Biochemist: The target is a glycosyltransferase from Enterococcus, possibly just one domain of it: MNILKSNTVTILLSTYNGEKYLVEQIESLIAQKDVEVNILVRDDGSTDATKKILSKYEKFGLIKWYTGKKLGPA

The starting binder is an 81-residue minibinder: MYIFKFVRIEIGEDGDFYIRVYYKSDDKGYINAIEIKAESPSLLIKFMETIYKLGKKQNPFRKSYFRKSFKFAKDELKRYQ

The predicted pose of the binder on its target:
Amino acid sequence: MNILKSNTVTILLSTYNGEKYLVEQIESLIAQKDVEVNILVRDDGSTDATKKILSKYEKFGLIKWYTGKKLGPA
Amino acid sequence: MYIFKFVRIEIGEDGDFYIRVYYKSDDKGYINAIEIKAESPSLLIKFMETIYKLGKKQNPFRKSYFRKSFKFAKDELKRYQ
Repeated sequence: MNILKSNTVTILLSTYNGEKYLVEQIESLIAQKDVEVNILVRDDGSTDATKKILSKYEKFGLIKWYTGKKLGPA
Repeated sequence: MYIFKFVRIEIGEDGDFYIRVYYKSDDKGYINAIEIKAESPSLLIKFMETIYKLGKKQNPFRKSYFRKSFKFAKDELKRYQ
């Protein structure tokens, strides 16, 4: 039963070629106790396994994600 | 060239609390930004340790500055509890 109150946190995460860190990042964020976490990830045009990792988490209903324009140092 | 960005706290017009952490590590593939929105500062404070630990891994050269920025942000949030 979903009780949506002040215990909900919305997280906007921007990532680029994050395959080395992304799993730990997502797992750490969703492991918070007594908090409902909504995560939206913007991929900034990754060329590594980032999108594959994001797709797996989306398939399990843990995050939502999309590809956006690259916002790096340019 | 490695550039560490700042931690910022904002209170939106909706009354919600936002923390934004911006960083970049010579553009080799890291989180560029994380923004957390919550209805209370206590919820943001719960996430600050996690965000701090994640950021330390990605910003090894500016640990003291990074730590001070997070302490400042946490102290600001506590004023609203």

Where do they meet?

Structural biologist: The binder's third strand pairs with the target's backbone at T10, L12 and S14, and the preceding loop reaches Y16. A binder helix covers the target's V9, I11, L29 and V35 and runs past E24 and Q25. All structures and binding effects here come from computation, not experiment.

Biochemist: Take G29->Y/I31->Y/L43->W/Q58->I. The binder's I31 rests on target Q25 and L43 on N7, V9 and V35, while G29 and Q58 only graze the area around Y21.

Structural biologist: The predicted effect is strongly negative, with no reliable placement of the binder. The added aromatic bulk may crowd the interface, but no single edit can be blamed.

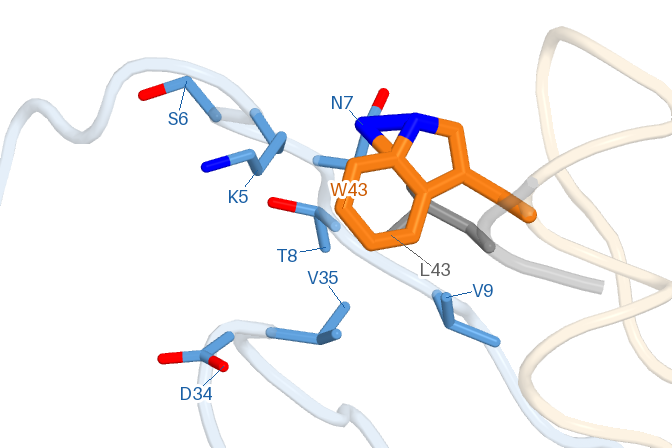
L43->W near target N7, V9 and V35, with the old side chain gray, the new one orange and target residues blue, as in all close-ups. Each close-up shows one of several predicted models, with close polar atoms joined by dashes; a bond that most other predictions lack is treated as absent in the text.

Biochemist: What about I3->L/A33->I/F61->K? Only A33 touches the target, through a backbone hydrogen bond to S14.

Structural biologist: The predicted effect is neutral, so we keep the starting design. I33 trades that bond for packing on target L13, and binder Y30 gains contacts with S14 and T15. L3 and K61 stay off the interface.

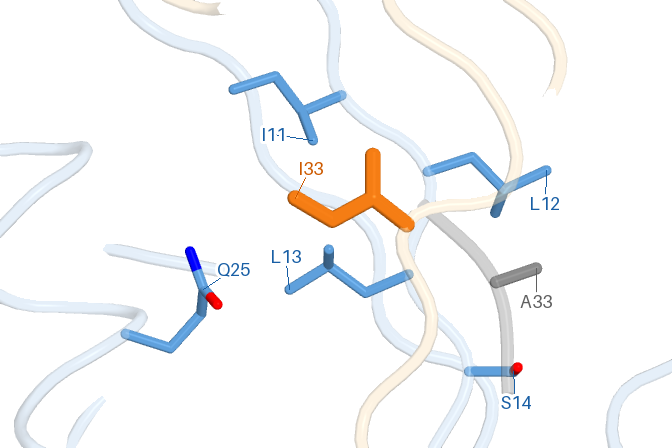
A33->I beside target L13, S14 and Q25.

Biochemist: Next is K24->I/Y30->V/N32->Y/L54->H. K24 has no lasting contact. Y30 and N32 pair with the target backbone at Y16 and S14, N32 also bonds to D44, and L54 lies against E24 and Q25.

Structural biologist: The predicted effect is negative, and the binding arrangement is uncertain. Changing side chains at that end of the pairing may unsettle it, though the helix edit could matter too.

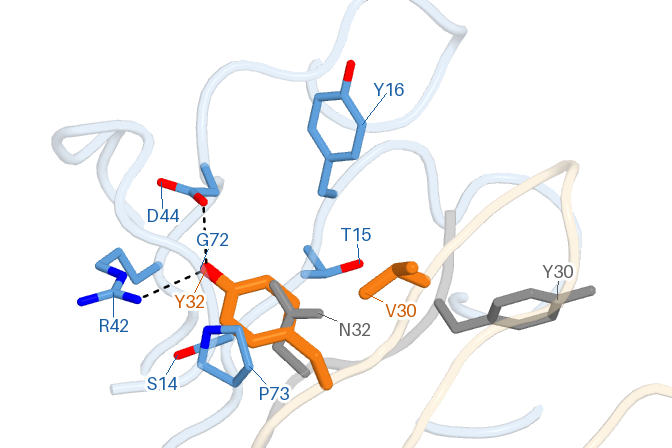
N32->Y and Y30->V near target S14, Y16 and D44.

Biochemist: And E39->Q/L43->Y/F47->L? E39 touches target S6, L43 covers N7, V9 and V35, and F47 sits among V9, I11, L29, Q32, V35 and V37.

Structural biologist: Essentially no change is predicted, and the mutant is not kept. Q39 only brushes S6. L47 loses I11, L29 and V37, while Y43 keeps leucine's partners and adds S6, and binder K46 gains a salt bridge to D34. Gains and losses may cancel.

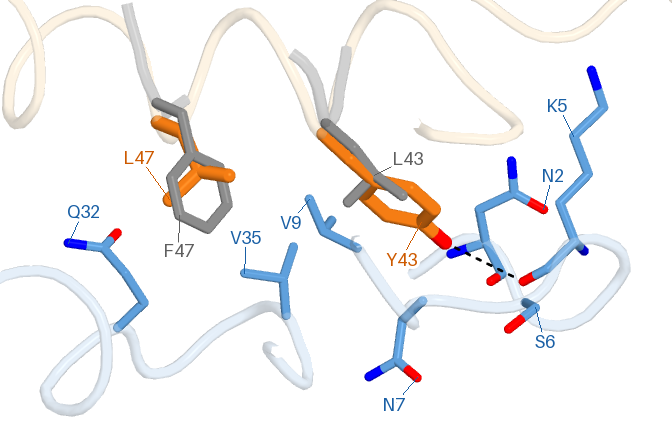
F47->L and L43->Y by target N7, V9, Q32 and V35.

Biochemist: How about Y30->D/A33->E/I34->V? Y30 and A33 make their backbone bonds, and I34 nestles against target I11, L13 and L29.

Structural biologist: This has a large negative predicted effect and yields no trustworthy complex. A carboxylate near L13 could be costly to bury, and valine offers the hydrophobic patch less surface.

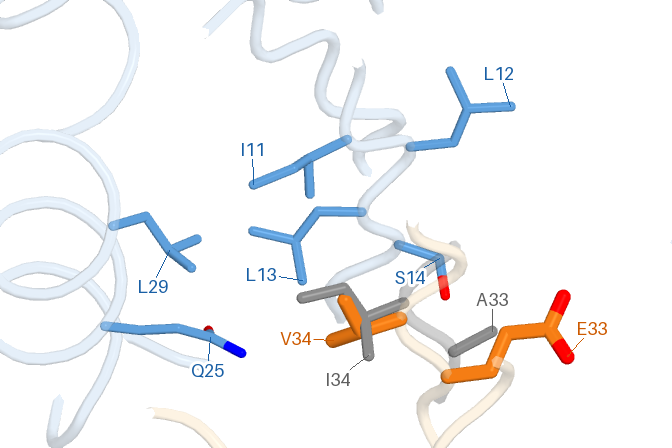
I34->V and A33->E near target I11, L13 and L29.

Biochemist: Now A33->I alone, replacing the alanine that pairs with target S14.

Structural biologist: The predicted effect is positive, and this becomes the working design. I33 again packs on L13 in place of the S14 bond, and Y30 gains S14 and T15, although binder K57 stops packing on E24. Isoleucine favors strands and probably covers this nonpolar surface better. I3->L and F61->K apparently offset that benefit earlier.

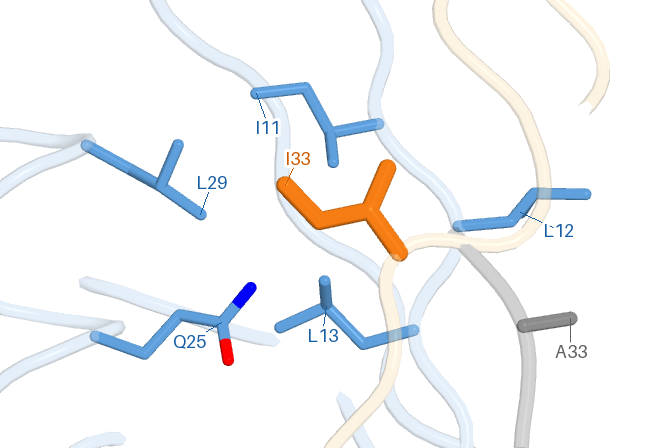
A33->I near target I11, L13 and L29, with the old binder superposed on the new pose.

Biochemist: On that background, I33->L/I34->L/L43->I/L54->I? I33 touches target L13, I34 now pairs with and packs on L12, L43 meets N7 and V9, and L54 meets Q25.

Structural biologist: The predicted effect is sharply negative. The binder shifts: L33 moves to S14, L34 hardly reaches the target strand, I43 loses V9, and Y30 lets go of S14 and T15. I54 adds S28. These swaps all preserve hydrophobicity, so side-chain shape seems to matter.

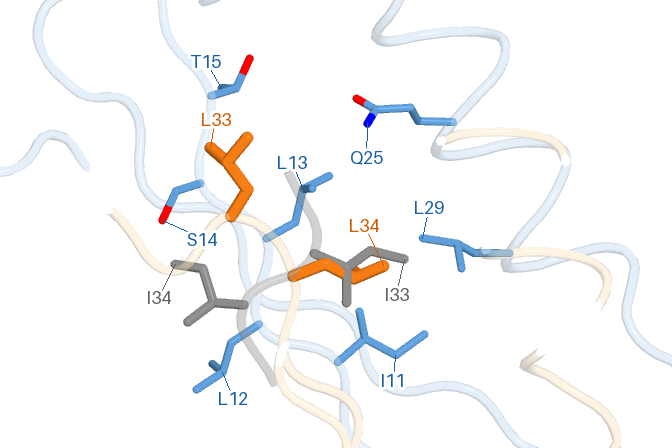
I33->L and I34->L along target I11 to T15.

Biochemist: Consider D26->V/Y30->P/I34->Q/K37->W. D26 is off the interface, Y30 engages target S14, T15, Y16 and D44, and I34 and K37 pair with L12 and T10.

Structural biologist: It is strongly negative in the prediction, with no dependable docking. Proline lacks a backbone NH and glutamine makes a nonpolar position polar. Either could disturb the pairing, as could the tryptophan.

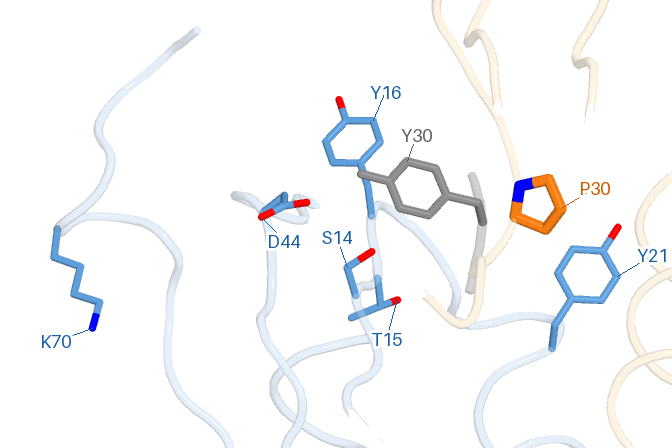
Y30->P near target T15, Y16 and D44.

Biochemist: What of D27->E/K28->D/Y30->E/N32->S? D27 and K28 skim target Y16, Y30 has those same partners, and N32 pairs with S14.

Structural biologist: The predicted effect is negative. E30 leaves the target, S32 only grazes S14, and binder I31 loses T15, L22 and Q25, despite new helix contacts with Y21, E24 and S28. The more acidic loop may be repelled by target D44.

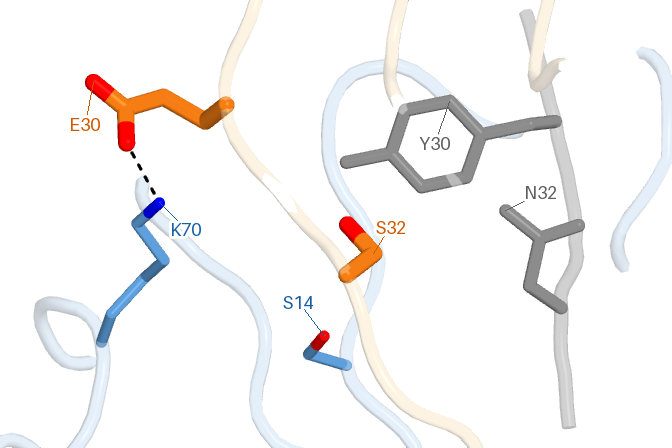
Y30->E and N32->S with target S14 and K70, the old binder overlaid on the new pose.

Biochemist: Then Y30->H/I34->L/A38->T/F47->M. Y30 and I34 are as before, A38 lightly touches target T8 and V9, and F47 fills the patch around I11 and L29.

Structural biologist: Here the predicted effect is negative, and the binder moves. H30 keeps Y16 and D44, L34 turns to L13, and T38 bonds to T8's backbone. But M47 retains only Q32, and I31 loses its packing. The new hydrogen bonds probably cannot repay the lost hydrophobic cover.

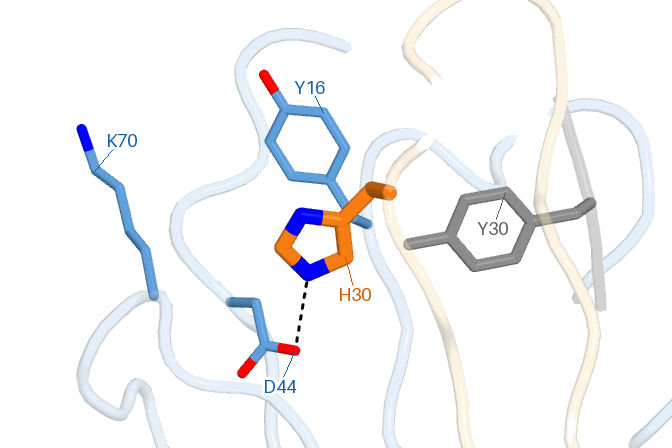
Y30->H by target Y16 and D44, with the old binder aligned to the new pose.

Biochemist: What does L43->N do alone? The leucine lies on target N7 and V9.

Structural biologist: It has a large negative predicted effect. Asparagine touches the same residues, but binder K46 loses its bond to the backbone of target K33. An amide is probably poor cover for V9, whereas the tyrosine tolerated earlier offers a nonpolar ring.

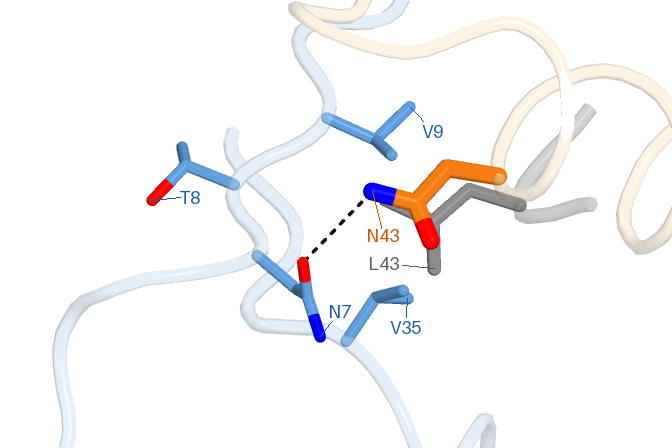
L43->N beside target N7, V9 and V35.

Biochemist: And S25->R, where the binder's serine makes no lasting contact?

Structural biologist: The predicted effect is neutral. Arginine finds no steady partner either, and the working design stands.

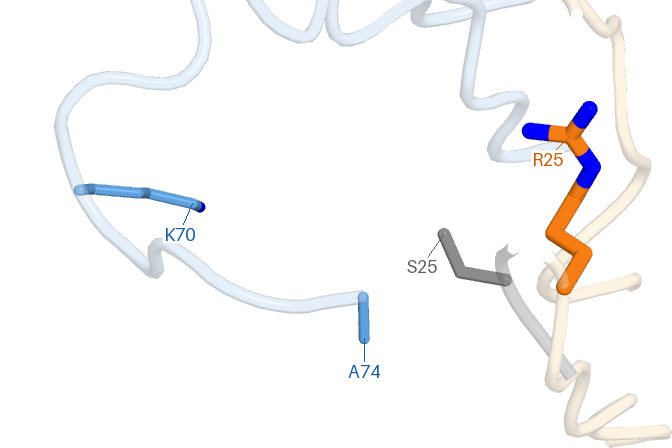
S25->R with target K70 and A74.

Biochemist: How about K37->Y? The lysine pairs with target T10 through its backbone.

Structural biologist: The prediction is strongly negative, with no convincing bound position. Tyrosine could make the same backbone bond, so the contacts don't explain it. The ring may fit badly beside T10 and L12.

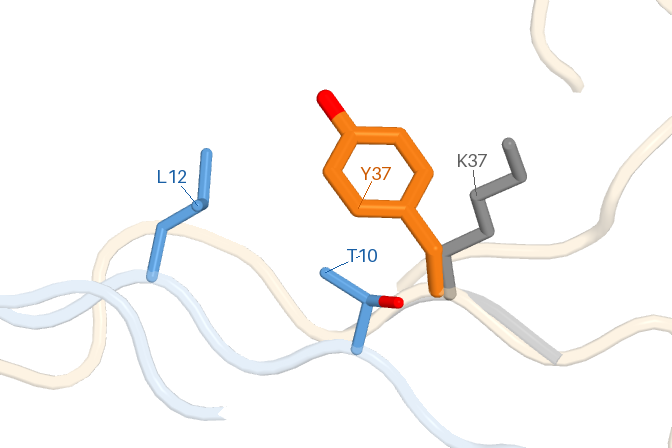
K37->Y next to target T10 and L12.

Biochemist: Take I31->W/I33->T/E35->I/L43->M. I31 lies among target T15, Y21, L22 and Q25, I33 on L13, E35 pairs with L12, and L43 covers N7 and V9.

Structural biologist: The predicted effect is heavily negative, leaving the complex ill defined. As with the earlier tyrosine, a ring at position 31 may be too large, though the other edits cloud that inference.

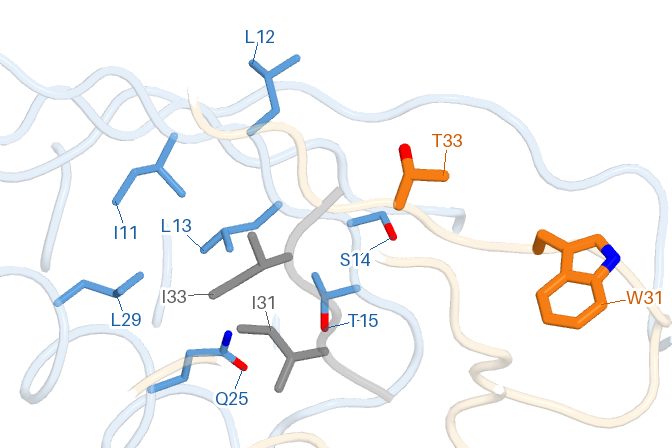
I31->W and I33->T near target L13, T15 and Q25, with the mutant superposed on the earlier design's pose.

Biochemist: Next, S25->R/I31->A/E39->K. I31 has the same neighbors, and neither S25 nor E39 holds a steady contact.

Structural biologist: The predicted effect is positive, and all three enter the working design. A31 still packs on target Y21, L22 and Q25, and its backbone now bonds to Q25. R25 reaches L71, and K39 brushes the region around S6. Binder I33 moves from L13 to L29, while L54 gains S28 and K57 regains E24. A smaller residue 31 may let the binder settle closer. S25->R alone was neutral, but credit can't be assigned further.

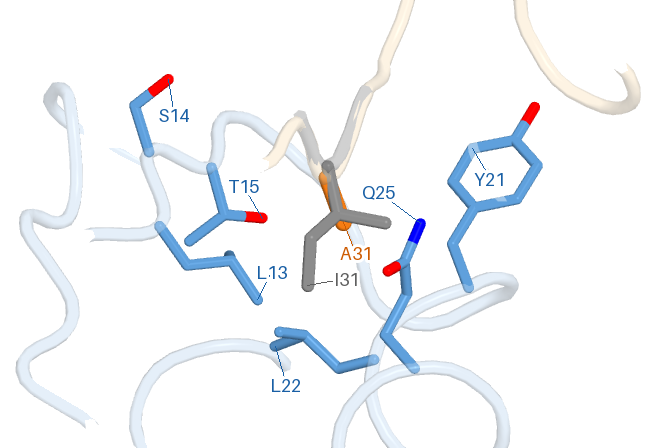
I31->A among target T15, Y21, L22 and Q25.

Biochemist: From there, K5->V/N32->S/E35->T/K46->R? K5 is off the interface, N32 and E35 pair with target S14 and L12, and K46 bonds to K33's backbone and touches V35.

Structural biologist: This gives a positive predicted effect and is carried forward. The binder shifts, with S32 packing on T15 and bonding to Q25. T35 keeps the L12 pairing, R46 only skims Q32, and V5 makes no contact. Binder I3 and Y23 now meet Y21, R25 leaves L71 for Y16's backbone, and Y30 gives up S14 and T15. Valine and threonine may steady the binder's sheet. N32->S also appeared in a poorer mutant, so its value may depend on context.

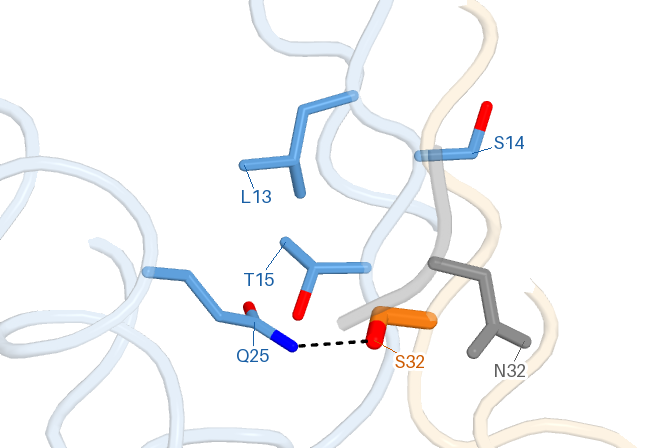
N32->S near target S14, T15 and Q25.

Biochemist: And Q81->I, at the binder's C-terminus, which has no lasting target contact?

Structural biologist: The predicted effect is strongly negative. I81 doesn't touch the target either, yet the new contacts of I3, Y23 and R25 disappear and Y30 returns to S14 and T15. Nothing local explains this, so the arrangement may be fragile.

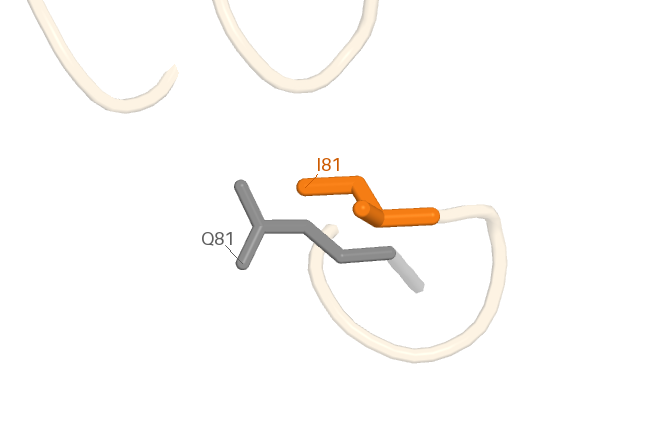
Q81->I, with no target residue close enough to draw.

Biochemist: Which design comes out best overall?

Structural biologist: The one carrying K5->V/S25->R/I31->A/N32->S/A33->I/E35->T/E39->K/K46->R. It is predicted to bind far better than the start, with a confidently modelled interface: MYIFVFVRIEIGEDGDFYIRVYYKRDDKGYASIITIKAKSPSLLIRFMETIYKLGKKQNPFRKSYFRKSFKFAKDELKRYQ

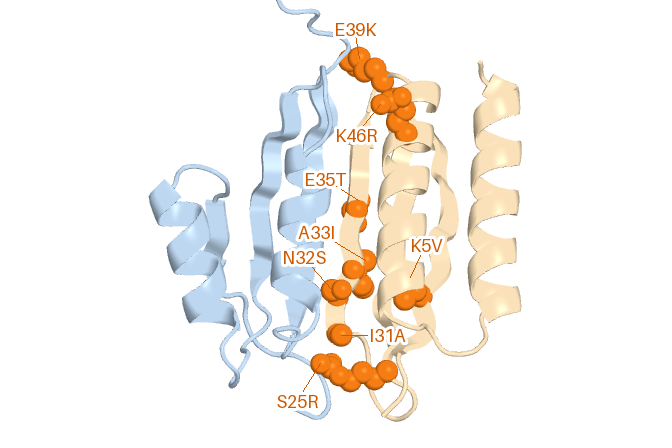
The final complex, with the target pale blue, the binder pale orange and side chains that differ from the start as orange spheres.

Biochemist: So what does this target want?

Structural biologist: The predictions favor a strand whose binder positions 31, 33, 35 and 37 pair with target Y16, S14, L12 and T10. Isoleucine at 33 is the only benefit shown in isolation, and isoleucines at 34 and 36 cover L13 and I11. Small residues at 31 and 32 appear to suit the space near T15, Y21 and Q25, with binder I3 and Y23 against Y21 and R25 bonding to the neighboring loop.

On the helix, they favor nonpolar cover from L43 and F47 over the target's V9, I11, L29 and V35. Further along, T50 bonds to Q32, L54 packs on E24 and Q25, and K57 forms a salt bridge with E24.

They disfavor asparagine at 43, tyrosine at 37 and isoleucine at 81. Less certainly, since these came in groups, they argue against rings at 31, replacing I34, and acidic residues at 30 or 33.